Substitutions in a 91-residue minibinder modelled against a DUF7253 domain-containing protein

The target was a DUF7253 domain-containing protein from unclassified Caudoviricetes, possibly a single domain of it.

Target sequence: MGRFSGNIGFVETVEMSPGVFIPKVTERRCHGDIIARKVRLDSNGDSTNKDLTLSNDISIVADKFSKEHLGYMRYVVLHGLKWEIVSAVVEYPRIRLTLGGLYNG

Starting binder sequence: HEIILEEDDVDELLPLGYYYEEDLEELAKKKGWQLKLIFKEDKDGKKIRIEAEIEKDGFKITIKLTAKFDEESLEEAYEEFEAMIEYILDQ

The predicted pose of the binder on its target:
């Protein structure tokens, strides 16, 4: 049960010159709630060498920018780290984001 | 990738300016998105639920809209629903 206020990363691939593509990153501060955390153990049982996965959902207040750029949503900044968004469920007035591993973009 | 029409109430949505979902499905395929449209009636029959599932490369977007079973509510919800889908398909 926590409030969320943090940056959401939107990443668009743009063509800088013919055949040259670069990412355009737009970060927007969004507000909402952190939904109950699911703890996932590594299937191998080795906690020292596992990929980090955050199985939390984040419910943010839907705004015009987010609704118009849903396809570019890539990460949530939480605890000083960028967490990949693996799914987004839009149900007015909220967007529920499911987080996965760390974003490498 | 197919549009799934699961409710007998689909004909009631046509007067709301709906154009064939075939165009949206075709655009989705061209852009590399998988699109699935689902029309459902509430269990009580007093609301219509409209869902789109849009997926690409393991990223999934689900759009859920609920509208009262009247022409004005359905038209408003459908217009916003289509607009969001069109934005995503261009991204």
């Amino acid at each position: 049960m926590g409030r969320f206020s943090g940056n959401i990363g939107f990443v668009e691939t743009v063509e800088m010159s013919p055949g040259v593509f670069i990412p355009k990153v737009t970060e927007r501060r969004c507000h909402g709630d952190i939904i109950a955390r699911k703890v996932r153990l590594d299937s191998n049982g080795d906690s020292t060498n596992k990929d980090l996965t955050l199985s939390n959902d984040i419910s943010i207040v839907a705004d015009k920018f987010s609704k118009e750029h849903l396809g570019y949503m890539r990460y949530v900044v939480l605890h000083g780290l960028k967490w990949e968004i693996v799914s987004a469920v839009v149900e007015y007035p909220r967007i529920r984001l499911t987080l996965g591993g760390l974003y490498n973009g | 990738h197919e549009i799934i029409l699961e409710e007998d109430d689909v004909d009631e949505l046509l007067p709301l300016g709906y154009y064939y979902e075939e165009d949206l499905e075709e655009l989705a395929k061209k852009k590399g998105w998988q699109l699935k449209l689902i029309f459902k009636e509430d269990k009580d029959g007093k609301k219509i639920r409209i869902e789109a599932e849009i997926e690409k490369d393991g990223f999934k977007i689900t759009i859920k809209l609920t509208a009262k079973f009247d022409e004005e509510s359905l038209e408003e919800a459908y217009e916003e629903f289509e607009a969001m889908i069109e934005y995503i398909l261009d991204q």

Nothing was tested at the bench, and all structures and effects on binding described here are computed predictions.

The first candidate, Ala67→Pro/Lys68→Pro, was predicted to be beneficial and became the parent sequence. Both positions lay in a binder loop that made no stable contact with the target before or after. Proline restricts backbone motion and may have stiffened the loop, but the contacts offered no explanation for the gain.

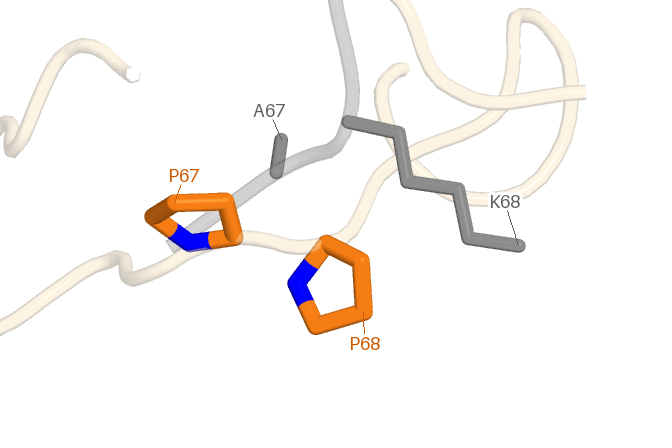
Binder Ala67→Pro/Lys68→Pro, with no target residue in range; close-ups show old side chains in gray, new ones in orange and target residues in blue. Only one of the repeated predictions is pictured each time, with dashes for its possible hydrogen bonds; some don't hold up in repeat predictions, and the text doesn't count them.

For Gly58→Tyr/Phe59→Arg/Ile63→Arg, the predicted effect was strongly negative, and no reliable binding mode emerged. In the parent, Phe59 of the binder's third strand lay against target Gly71, Ile85, Val86 and Ser87. Ile63 met target Val90, and the loop residue Gly58 grazed target Val86. Placing charges on these largely nonpolar surfaces was probably costly, although the added bulk at 58 could also have contributed.

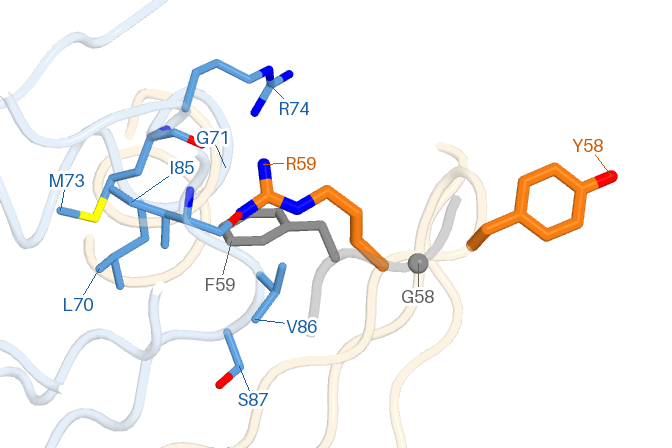
Gly58→Tyr and Phe59→Arg superposed on the parent's pose, near target Leu70, Gly71 and Ile85 to Ser87.

Lys64→Asp/Ile88→Phe was predicted to be highly deleterious, leaving the complex without a credible arrangement. Binder Lys64 had rested on target Val89 and Glu91 and formed a backbone hydrogen bond with target Val90. Ile88, in the binder's third helix, had touched target Leu70. Aspartate suits strands poorly and may have repelled Glu91, while phenylalanine may have crowded Leu70.

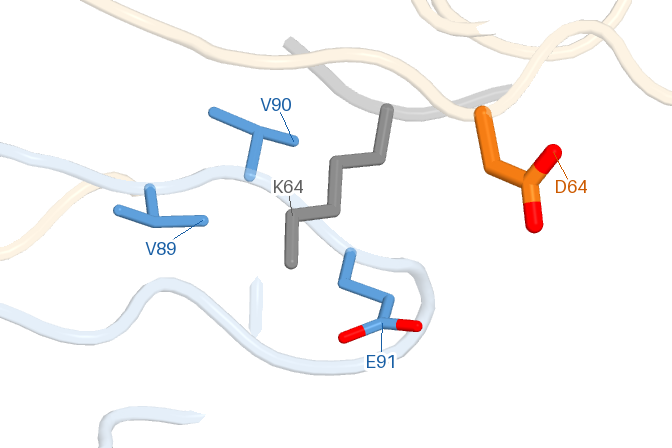
Lys64→Asp placed on the parent's pose beside target Val89, Val90 and Glu91.

Phe59→Leu/Gln91→Arg had a large negative predicted effect. Leucine still reached target Gly71 and Ile85, but not Val86 or Ser87. Gln91, the binder's C-terminal residue, had hydrogen-bonded to the backbone of target Glu68 and Gly71 while lying against His69, Gly71 and Tyr72. Arginine retained only the Tyr72 contact, so both sites lost interactions and either could have been responsible.

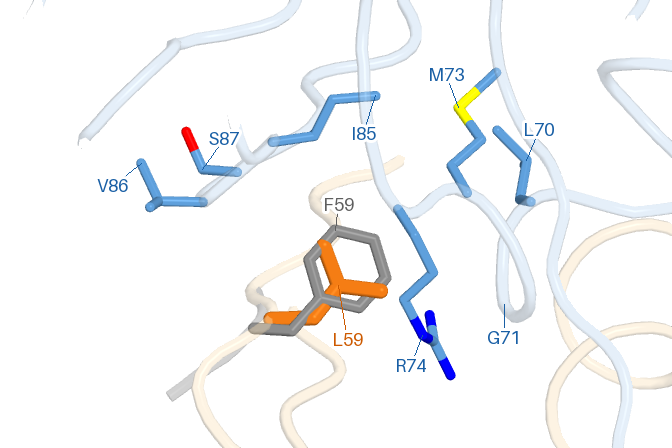
Phe59→Leu with target Gly71, Ile85, Val86, Ser87 and their neighbours.

The candidate Phe59→Ser/Met84→Gly was predicted to be severely deleterious and could not be placed on the target with confidence. Met84, in the binder's third helix, had contacted target Lys67, Leu70 and Val90. Removing its side chain together with the ring at 59 presumably stripped away much of the hydrophobic contact, and glycine may also have loosened the helix.

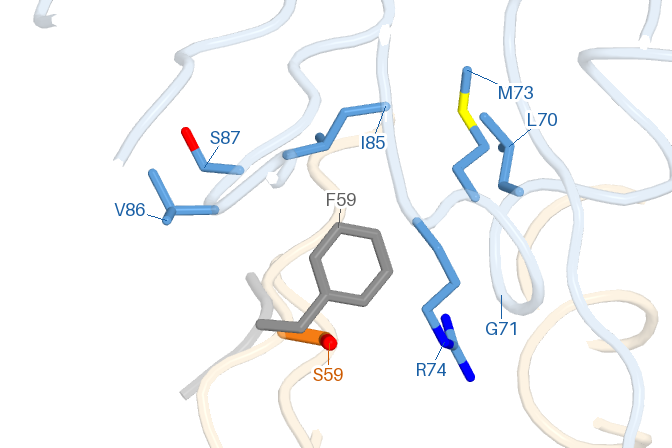
Phe59→Ser overlaid on the parent's pose, facing target Gly71 and Ile85 to Ser87.

With Phe59→Ile/Lys64→Arg/Tyr87→Gln, the predicted effect was markedly negative. Ile59 gave up the ring's partners and touched only target Arg74. Binder Trp33, Ile61 and Met84 also lost their contacts with target Gly71, Leu70 and Lys67, respectively. Arg64 added a salt bridge to target Glu91, and Gln87 stayed against target Glu68 while hydrogen-bonding to the Lys67 backbone. These polar gains apparently could not offset the lost packing.

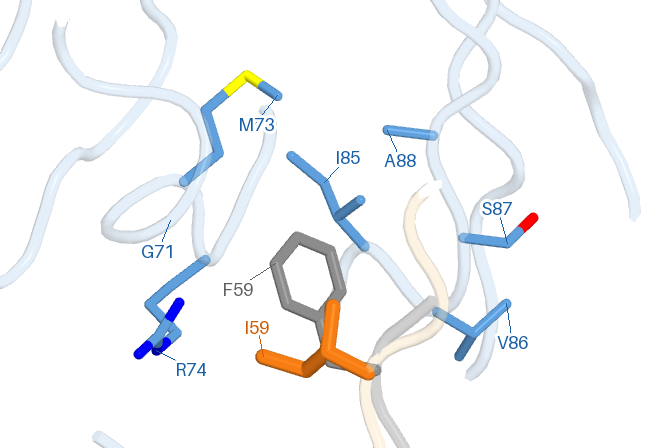
Phe59→Ile among target Gly71, Arg74 and Ile85 to Ala88.

Trp33→Arg/Phe59→Trp/Thr62→Tyr was predicted to be strongly deleterious. Binder loop residue 33 and strand residue 59 both lost target Gly71, with the new tryptophan lying along target Ile85 to Ala88 instead. Tyr62 preserved threonine's backbone hydrogen bonds to target Ala88 and Val90 and its contact with Val89, but binder Lys60 lost its backbone bond to target Val86. Binder Asp57 gained a salt bridge to target Arg74, which also came near the like charge of binder Lys56. The larger ring may have displaced this end of the strand.

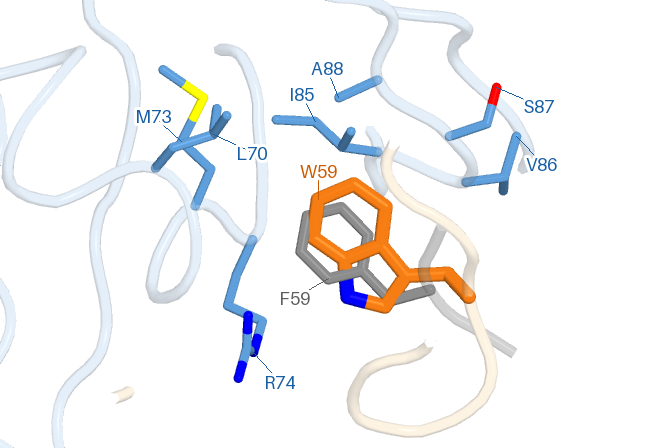
Phe59→Trp alongside target Arg74 and Ile85 to Ala88.

The predicted effect of Lys47→Arg/Lys64→Ile/Phe69→Ala was positive, and this candidate became the parent sequence. Binder loop positions 47 and 69 stayed clear of the target. Ile64, like lysine, lay against target Val89 and Glu91 and kept the backbone bond to Val90. A β-branched hydrophobic residue suits both a strand and a neighbouring valine, but the contacts were unchanged and the gain could not be assigned to any one substitution.

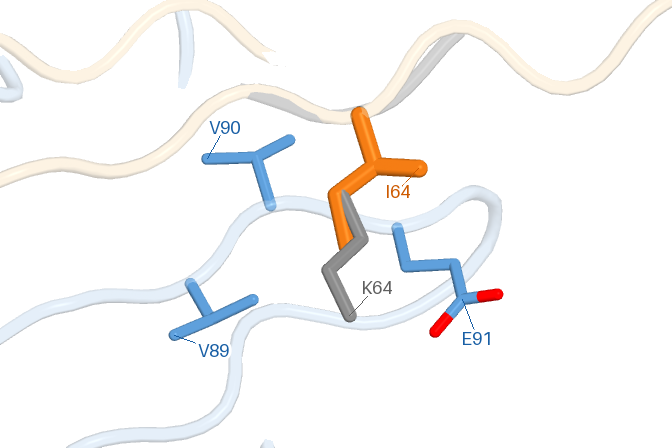
Lys64→Ile next to target Val89, Val90 and Glu91.

Gly58→Trp/Thr62→Trp/Gln91→Leu was predicted to be highly deleterious, and no dependable complex was obtained. Leucine has no side-chain amide with which to reproduce the bonds from Gln91 to the backbone of target Glu68 and Gly71. The tryptophans may also have been too bulky, one beside target Val86 and the other on the paired strand by target Val89.

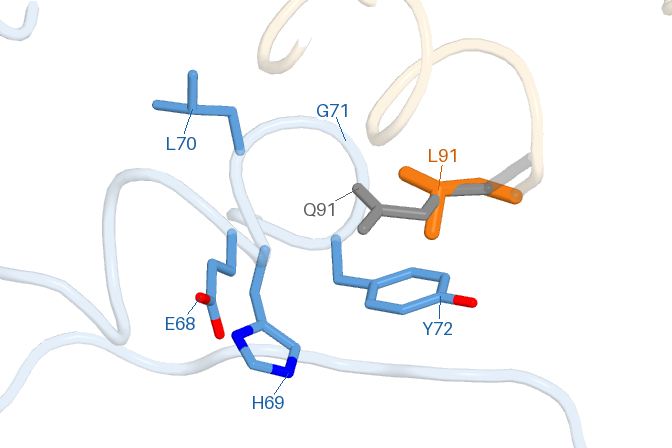
Gln91→Leu superposed on the parent's pose, with target Glu68 to Tyr72.

Lys36→Arg/Ser73→Pro was predicted to be neutral and was not retained. Neither position, in the binder's first strand and third helix respectively, engaged the target in either form. The first exchange conserved charge, and the proline probably sat close enough to the start of the helix to be tolerated.

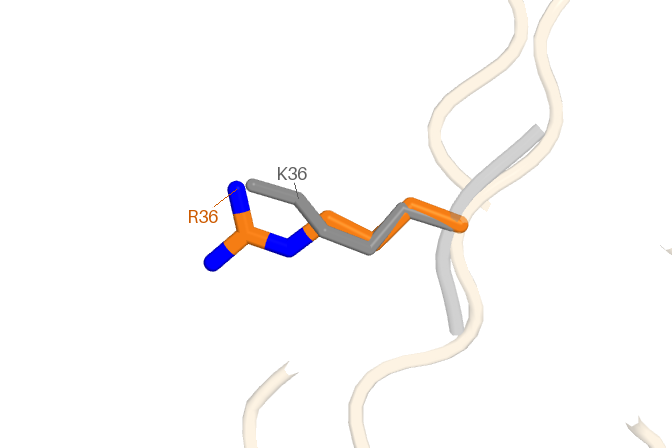
Binder Lys36→Arg, with no target residue near enough to be drawn.

For Glu53→Ile/Tyr87→Ile, the predicted effect was negligible, so the parent stood. Position 53, in the binder's second strand, was away from the interface. Ile87 still touched target Glu68 but lacked the hydrogen bond made by tyrosine. Packing of binder Ile63 and Met84 on target Val90, and of binder Glu80 on target Lys67, also lapsed. Why these losses cost so little was unclear.

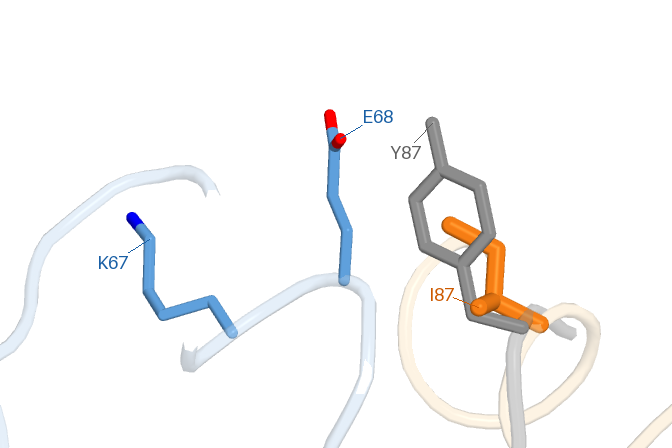
Tyr87→Ile, from the candidate containing Glu53→Ile, near target Lys67 and Glu68.

Lys40→Met/Tyr87→Ile was predicted to be neutral and was set aside. Position 40, in the binder's first strand, had no lasting target contact. Ile87 again met target Glu68 without a hydrogen bond, while binder Glu80 and Met84 no longer packed against target Lys67, and Met84 lost target Val90. Similar results with different accompanying substitutions suggested that the tyrosine's hydrogen bond was dispensable.

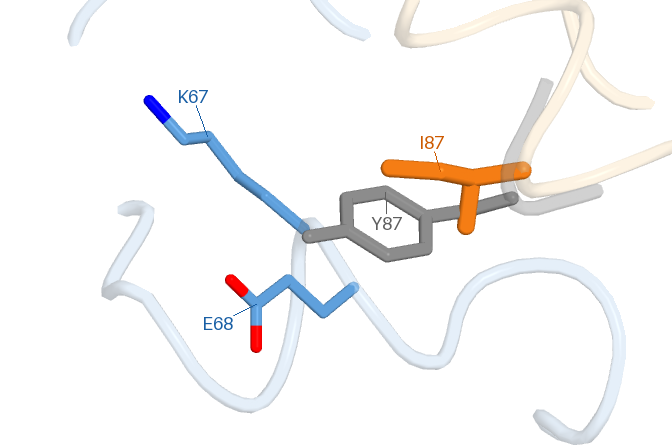
Tyr87→Ile, from the candidate containing Lys40→Met, near target Lys67 and Glu68.

Phe59→Leu/Lys60→Glu/Ile61→Glu had a strongly negative predicted effect, with no convincing binding geometry. Binder Lys60 had paired with target Val86 and Ala88 through its backbone, which glutamate could in principle also do. Ile61, however, had rested on target Leu70, where a carboxylate would be hard to bury. That mismatch and the smaller side chain at 59 were plausible causes.

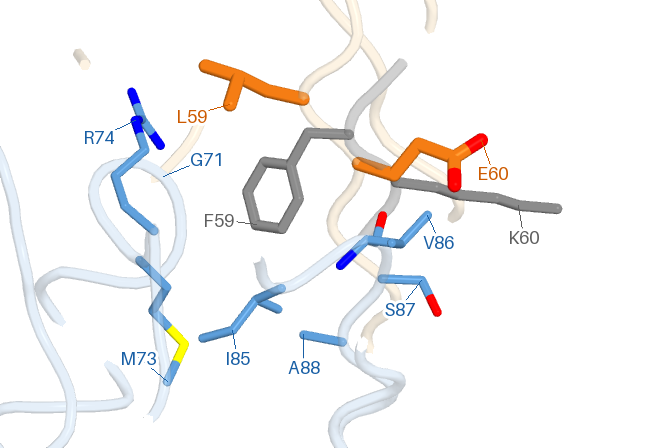
Phe59→Leu and Lys60→Glu placed on the parent's pose, near target Gly71 and Ile85 to Ala88.

Ile63→Phe/Gln91→Lys was predicted to be markedly deleterious. Phe63 kept target Val90 and additionally reached Leu70, while binder Glu80 stopped packing against target Lys67. Lys91, like arginine earlier, touched only target Tyr72 and made none of glutamine's hydrogen bonds. The recurring pattern pointed to the value of the amide, though crowding by Phe63 could not be excluded.

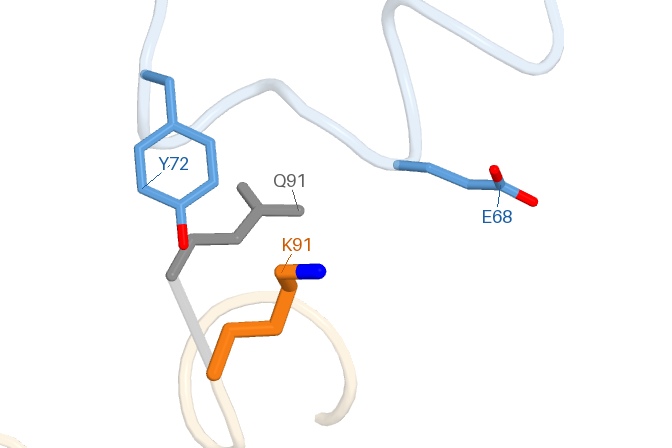
Gln91→Lys near target Glu68 and Tyr72, with the parent binder superposed on the candidate's pose.

For Phe59→Arg/Ile61→Glu, the predicted effect was severely negative, and the binder's placement was uncertain. Both substitutions introduced charge where hydrophobic strand residues had covered target Leu70, Gly71 and Ile85 to Ser87. The penalty for shielding those charges from water probably disfavored the parent's binding mode.

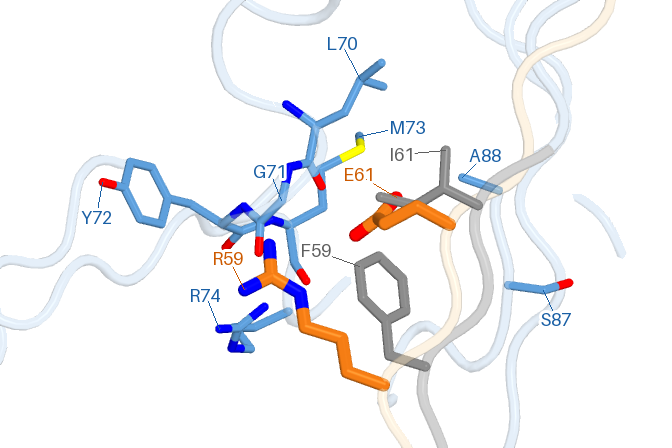
Phe59→Arg/Ile61→Glu overlaid on the parent's pose, near target Leu70 to Arg74, Ser87 and Ala88.

Leu5→Pro/Leu27→Lys/Leu74→Phe was predicted to be neutral and was not carried forward. These residues occupied a loop, the second helix and the third helix of the binder. None contacted the target consistently before or after, which may explain why such different side chains were accommodated.

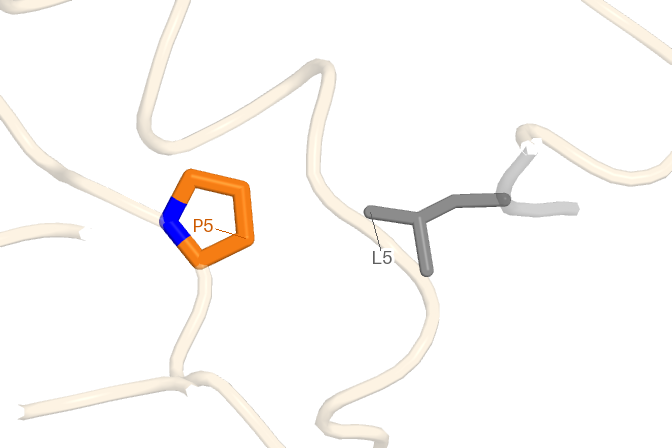
Leu5→Pro, with the parent binder superposed on the candidate's pose and no target residue in range.

Ile88→Trp/Asp90→Ile/Gln91→Leu had a large negative predicted effect and yielded no trustworthy complex. In the binder's C-terminal segment, Ile88 had met target Leu70, Asp90 had brushed target Tyr72, and Gln91 had bonded to the target's backbone. Tryptophan may have overfilled the space by Leu70, while leucine removed the hydrogen-bonding amide.

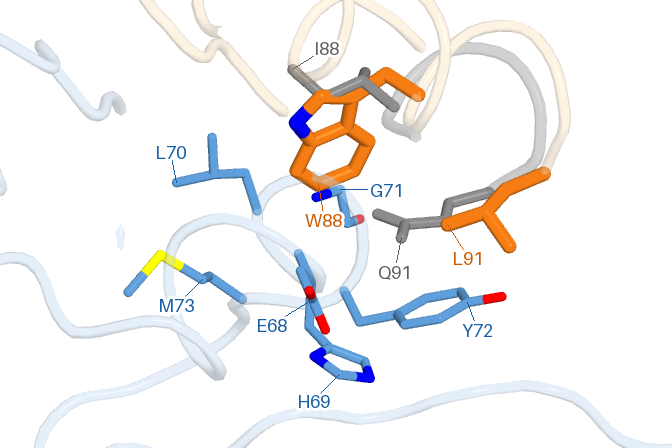
Ile88→Trp and Gln91→Leu placed on the parent's pose beside target Glu68 to Met73.

Phe59→Tyr/Tyr87→Lys was predicted to be neutral, leaving the parent in place. Tyr59 retained all of phenylalanine's partners, reached target Ala88 and hydrogen-bonded to the backbone of target Leu70. Lys87 touched target Glu68 without a hydrogen bond or salt bridge, and packing of binder Glu80 on target Lys67 and of binder Met84 on target Val90 was lost. Preserving the six-membered ring at 59 appeared sufficient, although a gain there could have masked a loss at 87.

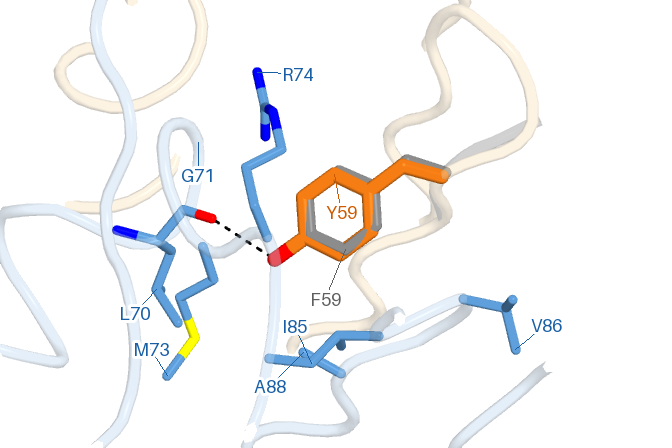
Phe59→Tyr with target Leu70, Gly71, Ile85, Val86 and Ala88.

The best design overall carried Lys47→Arg/Lys64→Ile/Ala67→Pro/Lys68→Pro/Phe69→Ala. It was predicted to improve on the starting binder, and its interface was modelled with confidence.

Final binder sequence: HEIILEEDDVDELLPLGYYYEEDLEELAKKKGWQLKLIFKEDKDGKRIRIEAEIEKDGFKITIILTPPADEESLEEAYEEFEAMIEYILDQ

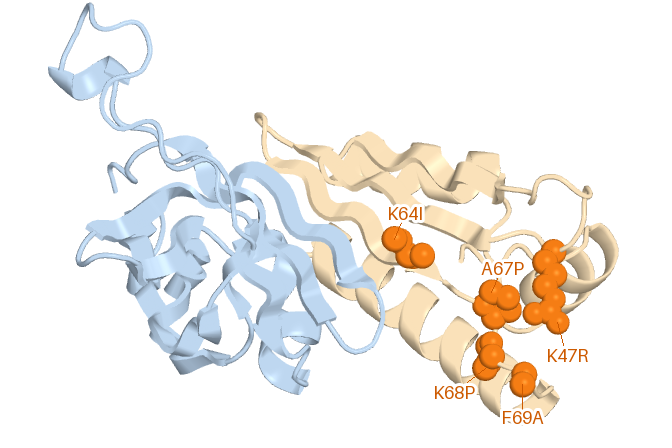
The final complex, with the target in pale blue, the binder in pale orange and side chains differing from the start as orange spheres.

For this target, the predictions favored a binder strand whose backbone at positions 60, 62 and 64 paired with target Val86, Ala88 and Val90. Position 59 appeared to need phenylalanine or tyrosine over target Gly71 and Ile85 to Ser87, with binder Trp33 also covering Gly71. The favored designs kept aliphatic side chains at binder 61 and 88 against target Leu70, and isoleucine at 63 and methionine at 84 against target Val90. Isoleucine suited position 64, beside target Val89. Binder Glu80 formed a salt bridge with target Lys67, although that position was never varied, and glutamine at 91 supplied hydrogen bonds to the backbone of target Glu68 and Gly71. Binder position 87 was more permissive, accepting isoleucine or lysine.

The predictions disfavored candidates with charge at binder 59, 61 or 63, aspartate at 64, glycine at 84, or bulky aromatics at 58, 62, 63 or 88. The same held for smaller residues or tryptophan at 59, and for every tested replacement of Gln91. Because substitutions always came in groups, these position-specific preferences remained inferences.